# Designing a minibinder for an ankyrin repeat protein

The target is an ankyrin repeat protein from Poales.

Target sequence: MDKLLLRAAMLGSVRELNELAQQNTEILLGTTLRGSTCLHISSDFGHQEFSMSVLAINQSLLSSINLDGETPLIVAVRTGHVSLASAMLEMCHQLELSNMILKPDNNGDNVLHHAIRNGHSDLALKLTAVGHGLSKGVNKYNESPLYIAVLSGLNDVSEKLLEILISSHVGINNRNALHAAVTKGNPG

Starting binder: MSRRRRRRRKRKRDEEKLEKYFDVLLEYKDKHPPFDDEDMIRVFKVLRDAVDNDEDDAEEVVDAVLEVLSDNDGLKEDDIDELLVELAKVFREE

In silico complex, binder last:
């Protein structure tokens, strides 16, 4: 990745971004050794104006993945940047990129797994409302979002996910969550 | 003095401090190849969080930096100490 672009992304400098892009917009395709684009970096730091400016120049960066299989949306969600994640979710909706919202990382953790695992309860509830199918995902360890929500003690999230489970009749992938709920209710 | 004017002065001071941290990390990365872009990004995130939270406990910041660097088997203890010294100089600046 170009050092000036790395600087702009880490500091969130839209002015420096625009100066670089005026010379060559293909500079935005550069990555770190771990495959992170400037959008991954700005998502990690929560630089919303920078991130949206990058997407205005090259919308395809929304679909980029790093070597851990993370989209920029996954990074924004796991780091708890609610406003940035919301802006990206709205963009995915407007572009009919619902599959981008659902895309898991290399561990099979989708954005809902990440929000719950990192304790971002309000963001997790928002994700259940806008991302159909997120609650159905299981990672490589057979962990559903409901399972993690129960173990993490995120009661509002687990109650919402139980509502979705009951109304959809999705039983098999949530057996681990039901075991966790019974275990947590009977602490030894 | 207005709240708007005080907020602008604080933001400017915070930005200048973060720029100094970036320069330290970039120079260190150029001198110590085992310290890569990912280490730089993760350490910078610790430093940004310290600035945003007005953290004044240097030990907390040092411990967080060491935790990030614990995954890097290629960095020797003396090289890590060199980084911590340079970061401490910026941390103490007003």
């Amino acid at each position: 990745m170009d050092k000036l672009l790395l600087r702009a992304a880490m500091l969130g400098s839209v002015r420096e971004l625009n100066e670089l892009a005026q010379q060559n917009t293909e500079i935005l395709l550069g990555t770190t050794l771990r495959g992170s684009t400037c959008l991954h970096i700005s998502s990690d730091f929560g630089h919303q104006e920078f991130s949206m400016s990058v997407l205005a120049i090259n919308q395809s960066l929304l679909s980029s993945i790093n070597l851990d299989g993370e989209t920029p949306l996954i990074v924004a969600v796991r780091t708890g940047h609610v406003s940035l994640a919301s802006a990206m979710l709205e963009m995915c909706h407007q572009l009919e990129l619902s599959n981008m919202i659902l895309k898991p990382d290399n561990n099979g953790d989708n954005v809902l797994h990440h929000a719950i695992r990192n304790g971002h309860s309000d963001l997790a509830l928002k994700l259940t409302a806008v991302g159909h199918g997120l609650s159905k995902g299981v990672n490589k360890y057979n962990e559903s979002p409901l399972y993690i929500a129960v173990l993490s003690g995120l009661n509002d999230v687990s109650e919402k996910l139980l509502e979705i489970l009951i109304s959809s009749h999705v039983g098999i992938n949530n057996r681990n969550a039901l075991h966790a709920a019974v275990t947590k209710g009977n602490p030894g | 003095m207005s709240r708007r004017r005080r907020r602008r002065r604080k933001r400017k001071r915070d930005e200048e401090k973060l720029e100094k941290y970036f320069d330290v990390l970039l120079e260190y990365k150029d001198k110590h190849p085992p310290f890569d872009d990912e280490d730089m990004i993760r350490v910078f995130k610790v430093l940004r969080d310290a600035v945003d939270n007005d953290e004044d406990d240097a030990e907390e910041v040092v411990d967080a930096v060491l935790e990030v660097l614990s995954d890097n088997d290629g960095l020797k203890e003396d090289d890590i100490d060199e980084l911590l010294v340079e970061l401490a100089k910026v941390f103490r600046e007003e």

Every structure and binding outcome here comes from computation, not from experimental measurement.

## Asp30Tyr, Asp36Tyr and Lys45Arg

Binder Asp30 forms a salt bridge with target Lys3, and binder Asp36 rests on target Leu33. Binder Lys45 pairs with target Asp44 and leans on target Phe45. Are Asp30Tyr, Asp36Tyr and Lys45Arg together predicted to gain affinity?

Prediction: No, they reduce it. Tyr36 and Arg45 keep the same partners, but Tyr30 finds no steady contact. The lost salt bridge may contribute, although this mutant cannot separate the three changes. We keep the starting design.

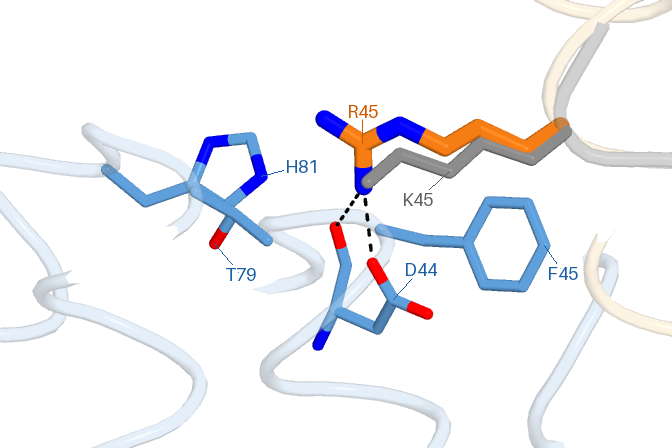
Lys45Arg beside target Asp44, Phe45, Thr79 and His81, with the old side chain gray, the new one orange and target residues blue. Only one of the repeated predictions is pictured each time, with dashes for its possible hydrogen bonds; only those that persist from model to model count as bonds in the text.

## Lys45Trp

Now take Lys45 alone, on the binder's second helix against target Asp44 and Phe45. With Lys45Trp, should we expect a less sticky binder?

Prediction: No, it is about equally sticky. Tryptophan hydrogen-bonds to Asp44 and packs against Phe45, which may make up for the missing salt bridge. Lysine stays.

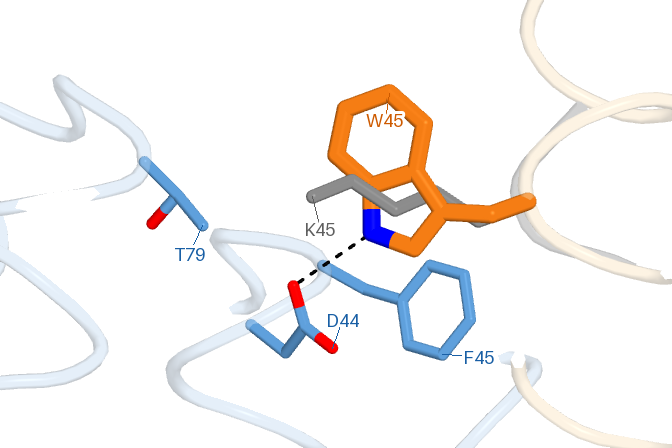
Lys45Trp with target Asp44, Phe45 and Thr79.

## Asp37Gln

Near the start of the same helix, binder Asp37 touches target Thr32. Is the modelled interaction likely to be reinforced by Asp37Gln?

Prediction: Yes, it is likely reinforced. Glutamine hydrogen-bonds to the backbone of target Met1 and packs against Met1 and Leu6. Binder Met40 shifts from target Met10 to Leu6, and binder Asp30 loses its salt bridge. A longer, uncharged side chain seems to suit these greasy neighbours. This mutant becomes the best design so far.

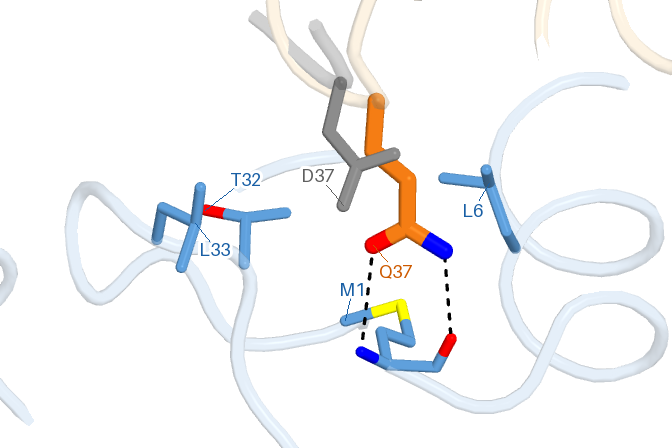
Asp37Gln among target Met1, Leu6, Thr32 and Leu33.

## Phe22Gln

Phe22, on the binder's first helix, lies against target Leu6, Arg7 and Met10. Should we worry that Phe22Gln might wreck predicted binding?

Prediction: Yes, binding is predicted to worsen. Glutamine touches target Arg7, Met10 and Leu11, but both it and binder Met40 lose Leu6. Salt bridges appear from binder Asp23 to target Arg7 and binder Asp30 to target Lys3, yet they apparently cannot replace an aromatic ring on a hydrophobic patch. We keep phenylalanine.

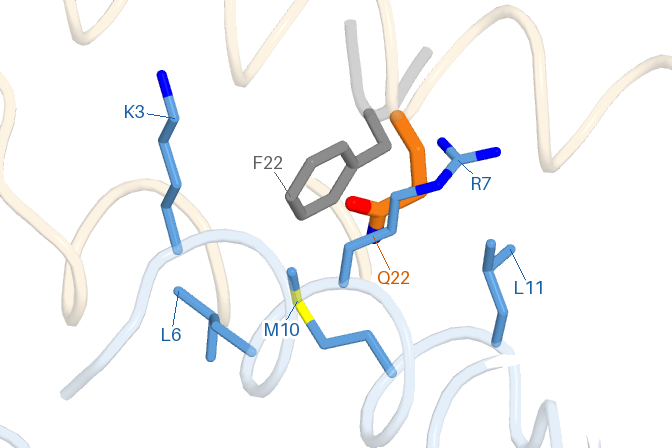
Phe22Gln facing target Lys3, Leu6, Arg7, Met10 and Leu11.

## Glu38Asp

Binder Glu38, on the second helix, hydrogen-bonds to Thr32 and packs against Thr32 and Arg34 in a target loop. Is Glu38Asp a gain-of-affinity change in the model?

Prediction: Yes, affinity improves greatly. Aspartate keeps those contacts and adds hydrogen bonds to the backbone of target Leu33 and Arg34. Binder Asp36 also settles on Leu33, and binder Gln37 on Thr32. The shorter side chain probably places its carboxylate where the loop's backbone amides can reach it. This is now the best design so far.

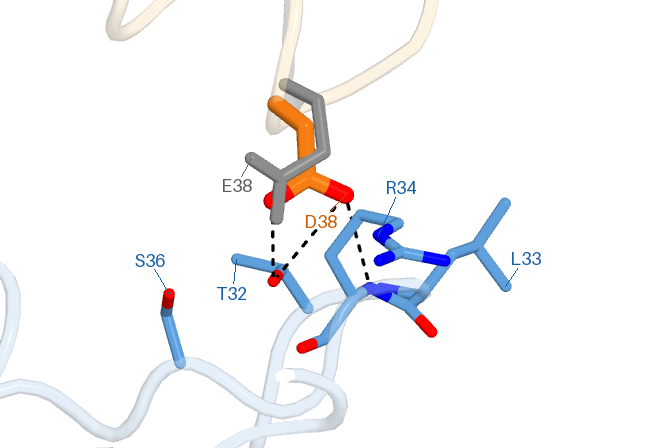
Glu38Asp beside target Thr32, Leu33, Arg34 and Ser36.

## Leu26Tyr, Met40Trp and Arg48Leu

Binder Leu26 touches target Lys3, and binder Met40 touches target Leu6. Binder Arg48 packs on target Phe45 and hydrogen-bonds to its backbone. With Leu26Tyr, Met40Trp and Arg48Leu, does the modelled binder become less sticky?

Prediction: Yes, much less sticky. Each new residue keeps its packing partner, and Trp40 adds target Met10. However, the hydrogen bond from position 48 disappears, binder Gln37 loses target Met1, and binder Asp36 loses target Leu33. Bulkier rings may displace the binder, but no single change can be blamed. We drop all three.

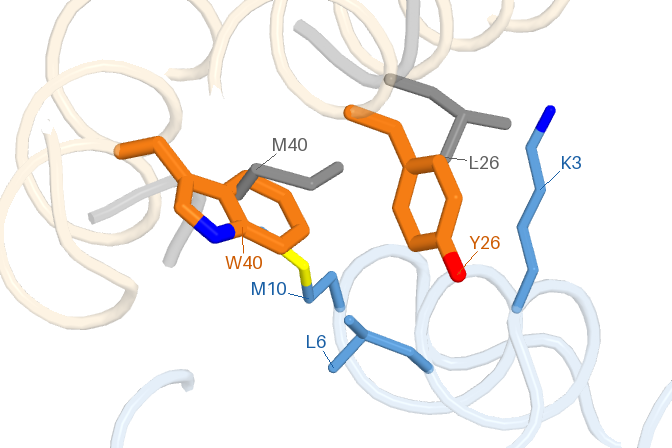
Met40Trp and Leu26Tyr with target Lys3, Leu6 and Met10.

## Asp38Gln

Binder Asp38 hydrogen-bonds to target Thr32 and the backbone of Leu33 and Arg34. Is Asp38Gln likely to reinforce the computed interaction?

Prediction: No, it is likely to undermine it severely. Glutamine merely rests on Arg34, with those hydrogen bonds gone. Binder Asp36 and Gln37 also lose packing on target Leu33 and Met1, respectively. Ranking aspartate, glutamate and glutamine suggests that both short reach and negative charge matter here. Aspartate stays.

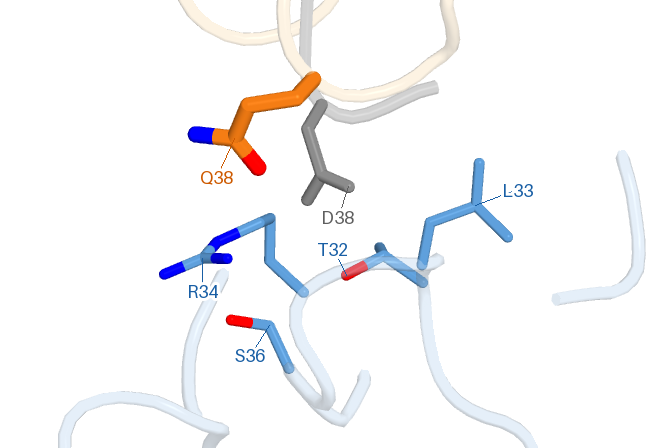
Asp38Gln with target Thr32, Leu33, Arg34 and Ser36.

## Glu82Leu

Glu82 sits on the binder's fourth helix and has no steady contact with the target. Is there reason to fear for predicted binding with Glu82Leu?

Prediction: No, it seems to leave binding alone. Leucine makes no lasting contact either, so the position is probably too remote to matter. The change is not kept.

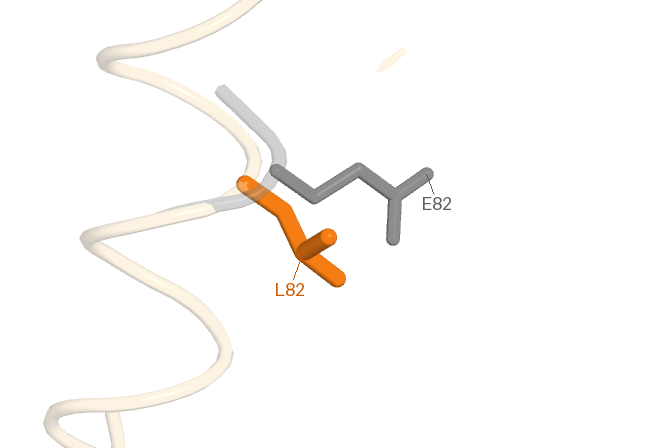
Glu82Leu, with no target residue near enough to be drawn.

## Leu18Ser, Gln37Leu and Asp38Ile

Binder Leu18 only grazes target Leu11. Binder Gln37 meets target Met1, Leu6 and Thr32, while binder Asp38 grips the target loop from Thr32 to Arg34. Do Leu18Ser, Gln37Leu and Asp38Ile bring a predicted gain of affinity?

Prediction: No, affinity falls sharply, and the binder cannot be placed reliably enough to read its contacts. Leucine and isoleucine side chains cannot form the hydrogen bonds of Gln37 and Asp38, a plausible cause, though no change is isolated. None is carried forward.

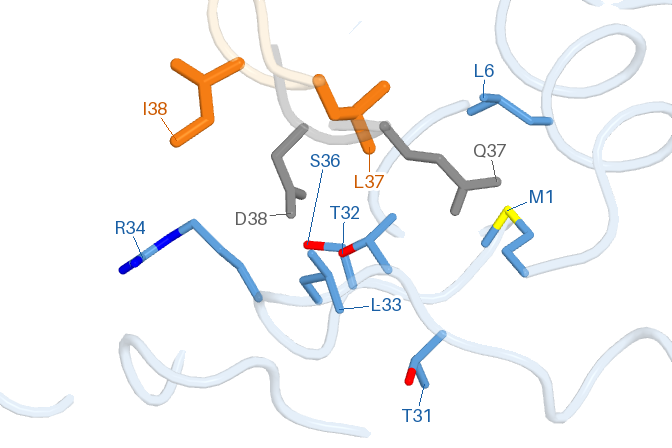
Gln37Leu and Asp38Ile with target Met1, Leu6, Thr31, Thr32, Leu33, Arg34 and Ser36.

## Asp36Thr

Asp36, in the loop before the binder's second helix, lies against target Leu33. Would you expect the Asp36Thr mutant to be less sticky?

Prediction: No, it is about as sticky as before. Threonine also rests on Leu33, suggesting that this contact does not need a charge. We stay with aspartate.

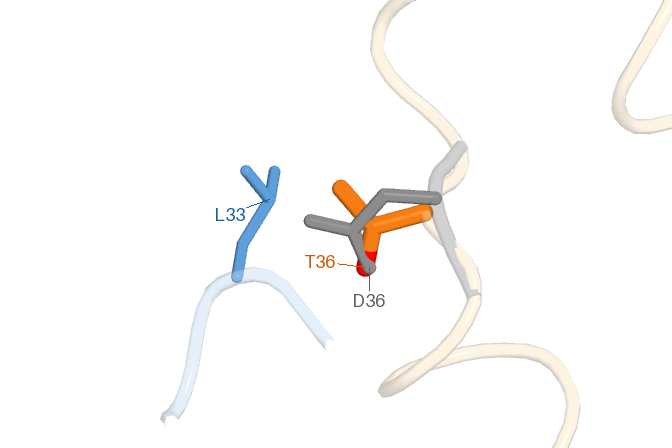
Asp36Thr next to target Leu33.

## Glu19Lys, Leu26Lys and Asp38Thr

Binder Glu19 forms a salt bridge with target Arg7 and touches Leu11. Binder Leu26 rests on target Lys3, and binder Asp38 holds the target's Thr32 loop. Are Glu19Lys, Leu26Lys and Asp38Thr likely to reinforce the modelled interaction?

Prediction: No, they likely undermine it badly, and no trustworthy binding arrangement emerges. The new lysines could repel target Arg7 and Lys3, while threonine lacks the carboxylate that engaged the loop. Any of these could contribute. The mutant is set aside.

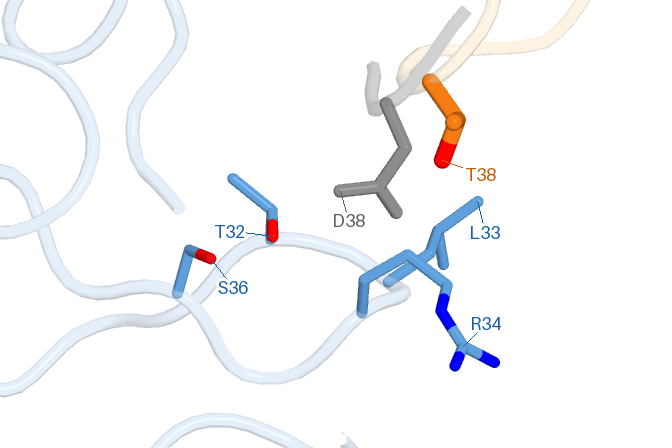
Asp38Thr with target Thr32, Leu33, Arg34 and Ser36.

## Phe44Met

Binder Phe44, on the second helix, packs against target Met10, Leu11 and Phe45. Should Phe44Met make us anxious about predicted binding?

Prediction: No, binding looks about the same. Methionine keeps Met10 and Phe45 but loses Leu11. Binder Ile41 lets go of Met10, and binder Arg48 moves its hydrogen bond from the Phe45 backbone to target His47. A flexible hydrophobic side chain apparently serves about as well as the ring. Phenylalanine remains.

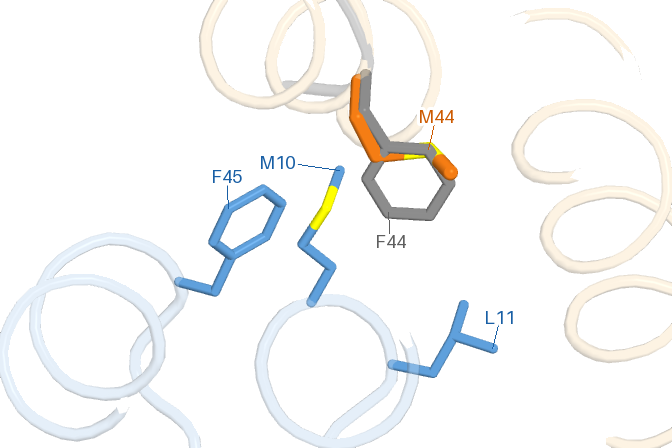
Phe44Met against target Met10, Leu11 and Phe45.

## Gln37Glu

Binder Gln37 hydrogen-bonds to the target's Met1 backbone and packs against Met1, Leu6 and Thr32. Is Gln37Glu computed to be a gain-of-affinity change?

Prediction: No, it greatly reduces affinity. Glutamate keeps the hydrogen bond and the Thr32 contact but stops packing on Met1 and Leu6. Binder Asp38 loses its bond to the target's Leu33 backbone, while binder Met40 regains target Met10. Since the two side chains are nearly the same size, charge is the likely problem, consistent with aspartate also trailing glutamine. We keep Gln37.

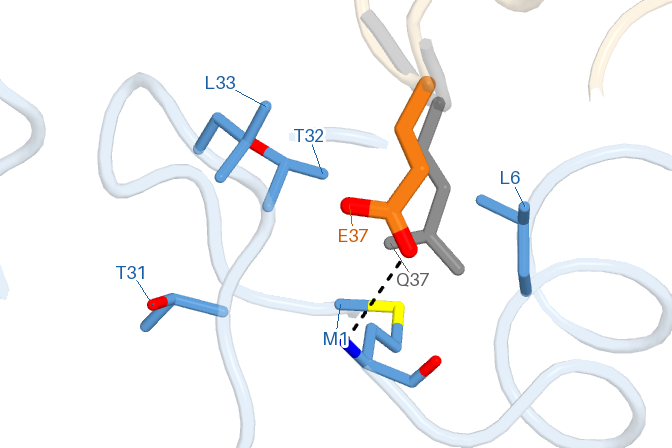
Gln37Glu among target Met1, Leu6, Thr31, Thr32 and Leu33.

## Leu18Met, Arg48Gln and Ala58Arg

Binder Leu18 brushes target Leu11, and binder Arg48 contacts both the side chain and backbone of target Phe45. Ala58, on the binder's third helix, has no steady partner on the target. With Leu18Met, Arg48Gln and Ala58Arg, is the binder expected to become less sticky?

Prediction: No, it becomes stickier. Met18 still only brushes Leu11, and Arg58 finds no steady partner. Gln48 packs on Phe45 without the hydrogen bond, while binder Lys45 trades packing on target Asp44 for a hydrogen bond to its backbone. These contacts do not clearly explain the gain, and no one change can claim it. All three enter the best design so far.

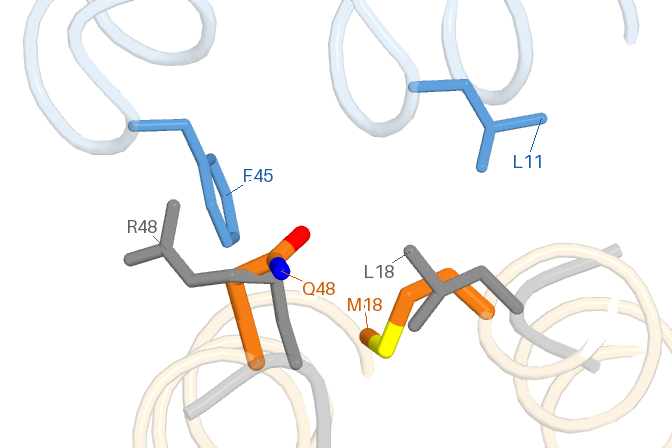
Arg48Gln and Leu18Met with target Leu11 and Phe45.

## Ile41Val

The binder's Ile41 nestles among the target's Leu6, Met10, Ile41 and Phe45. Is the predicted interaction likely to be reinforced by Ile41Val?

Prediction: No, it is likely left much as it is. Valine no longer reaches Leu6 but keeps the other partners, so a slightly smaller branched side chain seems sufficient. Isoleucine stays.

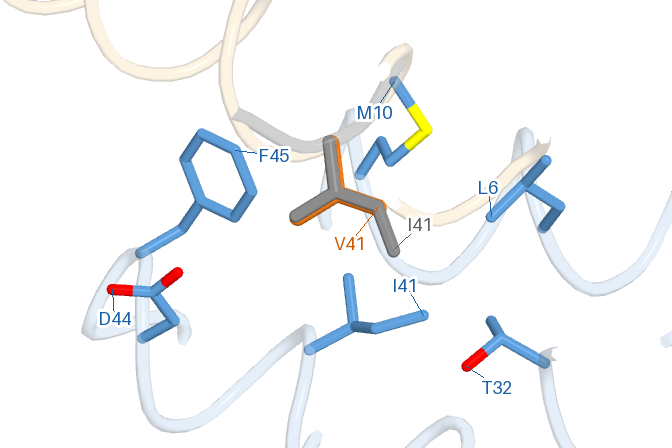
Binder Ile41Val with target Leu6, Met10, Thr32, Ile41, Asp44 and Phe45.

## Lys45Arg

Binder Lys45 now forms a salt bridge with target Asp44, hydrogen-bonds to its backbone and packs on target Phe45. Should we worry about predicted binding if Lys45Arg comes alone?

Prediction: No, binding seems essentially unchanged. Arginine, also long and positive, reproduces these contacts. This hints that the tyrosines caused the first mutant's decline, although the surrounding design has since changed. We retain lysine.

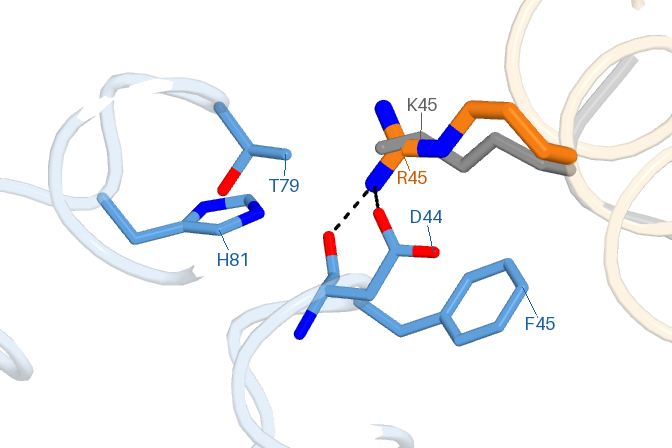
Lys45Arg with target Asp44, Phe45, Thr79 and His81.

## What this target wants

The best design overall carries Leu18Met, Asp37Gln, Glu38Asp, Arg48Gln and Ala58Arg. It is predicted to bind far better than the starting design, with a confidently modelled interface.

Final binder: MSRRRRRRRKRKRDEEKMEKYFDVLLEYKDKHPPFDQDDMIRVFKVLQDAVDNDEDDREEVVDAVLEVLSDNDGLKEDDIDELLVELAKVFREE

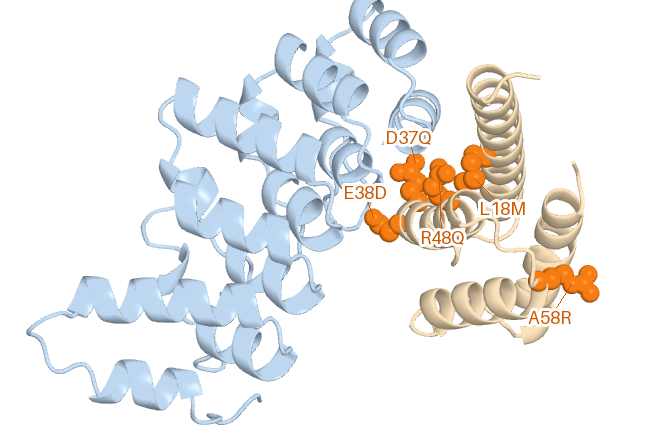
The whole final complex, with the target pale blue, the binder pale orange and side chains that differ from the start shown as orange spheres.

The predictions favor a short, acidic Asp38 on the binder, hydrogen-bonded to the target loop from Thr32 to Arg34. Beside it they favor an uncharged Gln37 that bonds to the target's Met1 backbone and packs against Met1 and Leu6.

They also favor hydrophobic cover for target Leu6, Met10, Leu11, Ile41 and Phe45, supplied by binder Phe22, Met40, Ile41 and Phe44. Valine is tolerated at binder position 41, and methionine at 44. Binder position 45 accepts lysine, arginine or tryptophan, each able to engage target Asp44 while leaning on Phe45. Threonine at binder position 36 and leucine at the remote position 82 make little difference.

The predictions argue against a negative charge at binder position 37, a longer side chain or loss of the carboxylate at 38, and polar glutamine in place of Phe22. More tentatively, since these changes came only in groups, they discourage lysines facing target Lys3 and Arg7, and bulky rings at binder positions 26 and 40.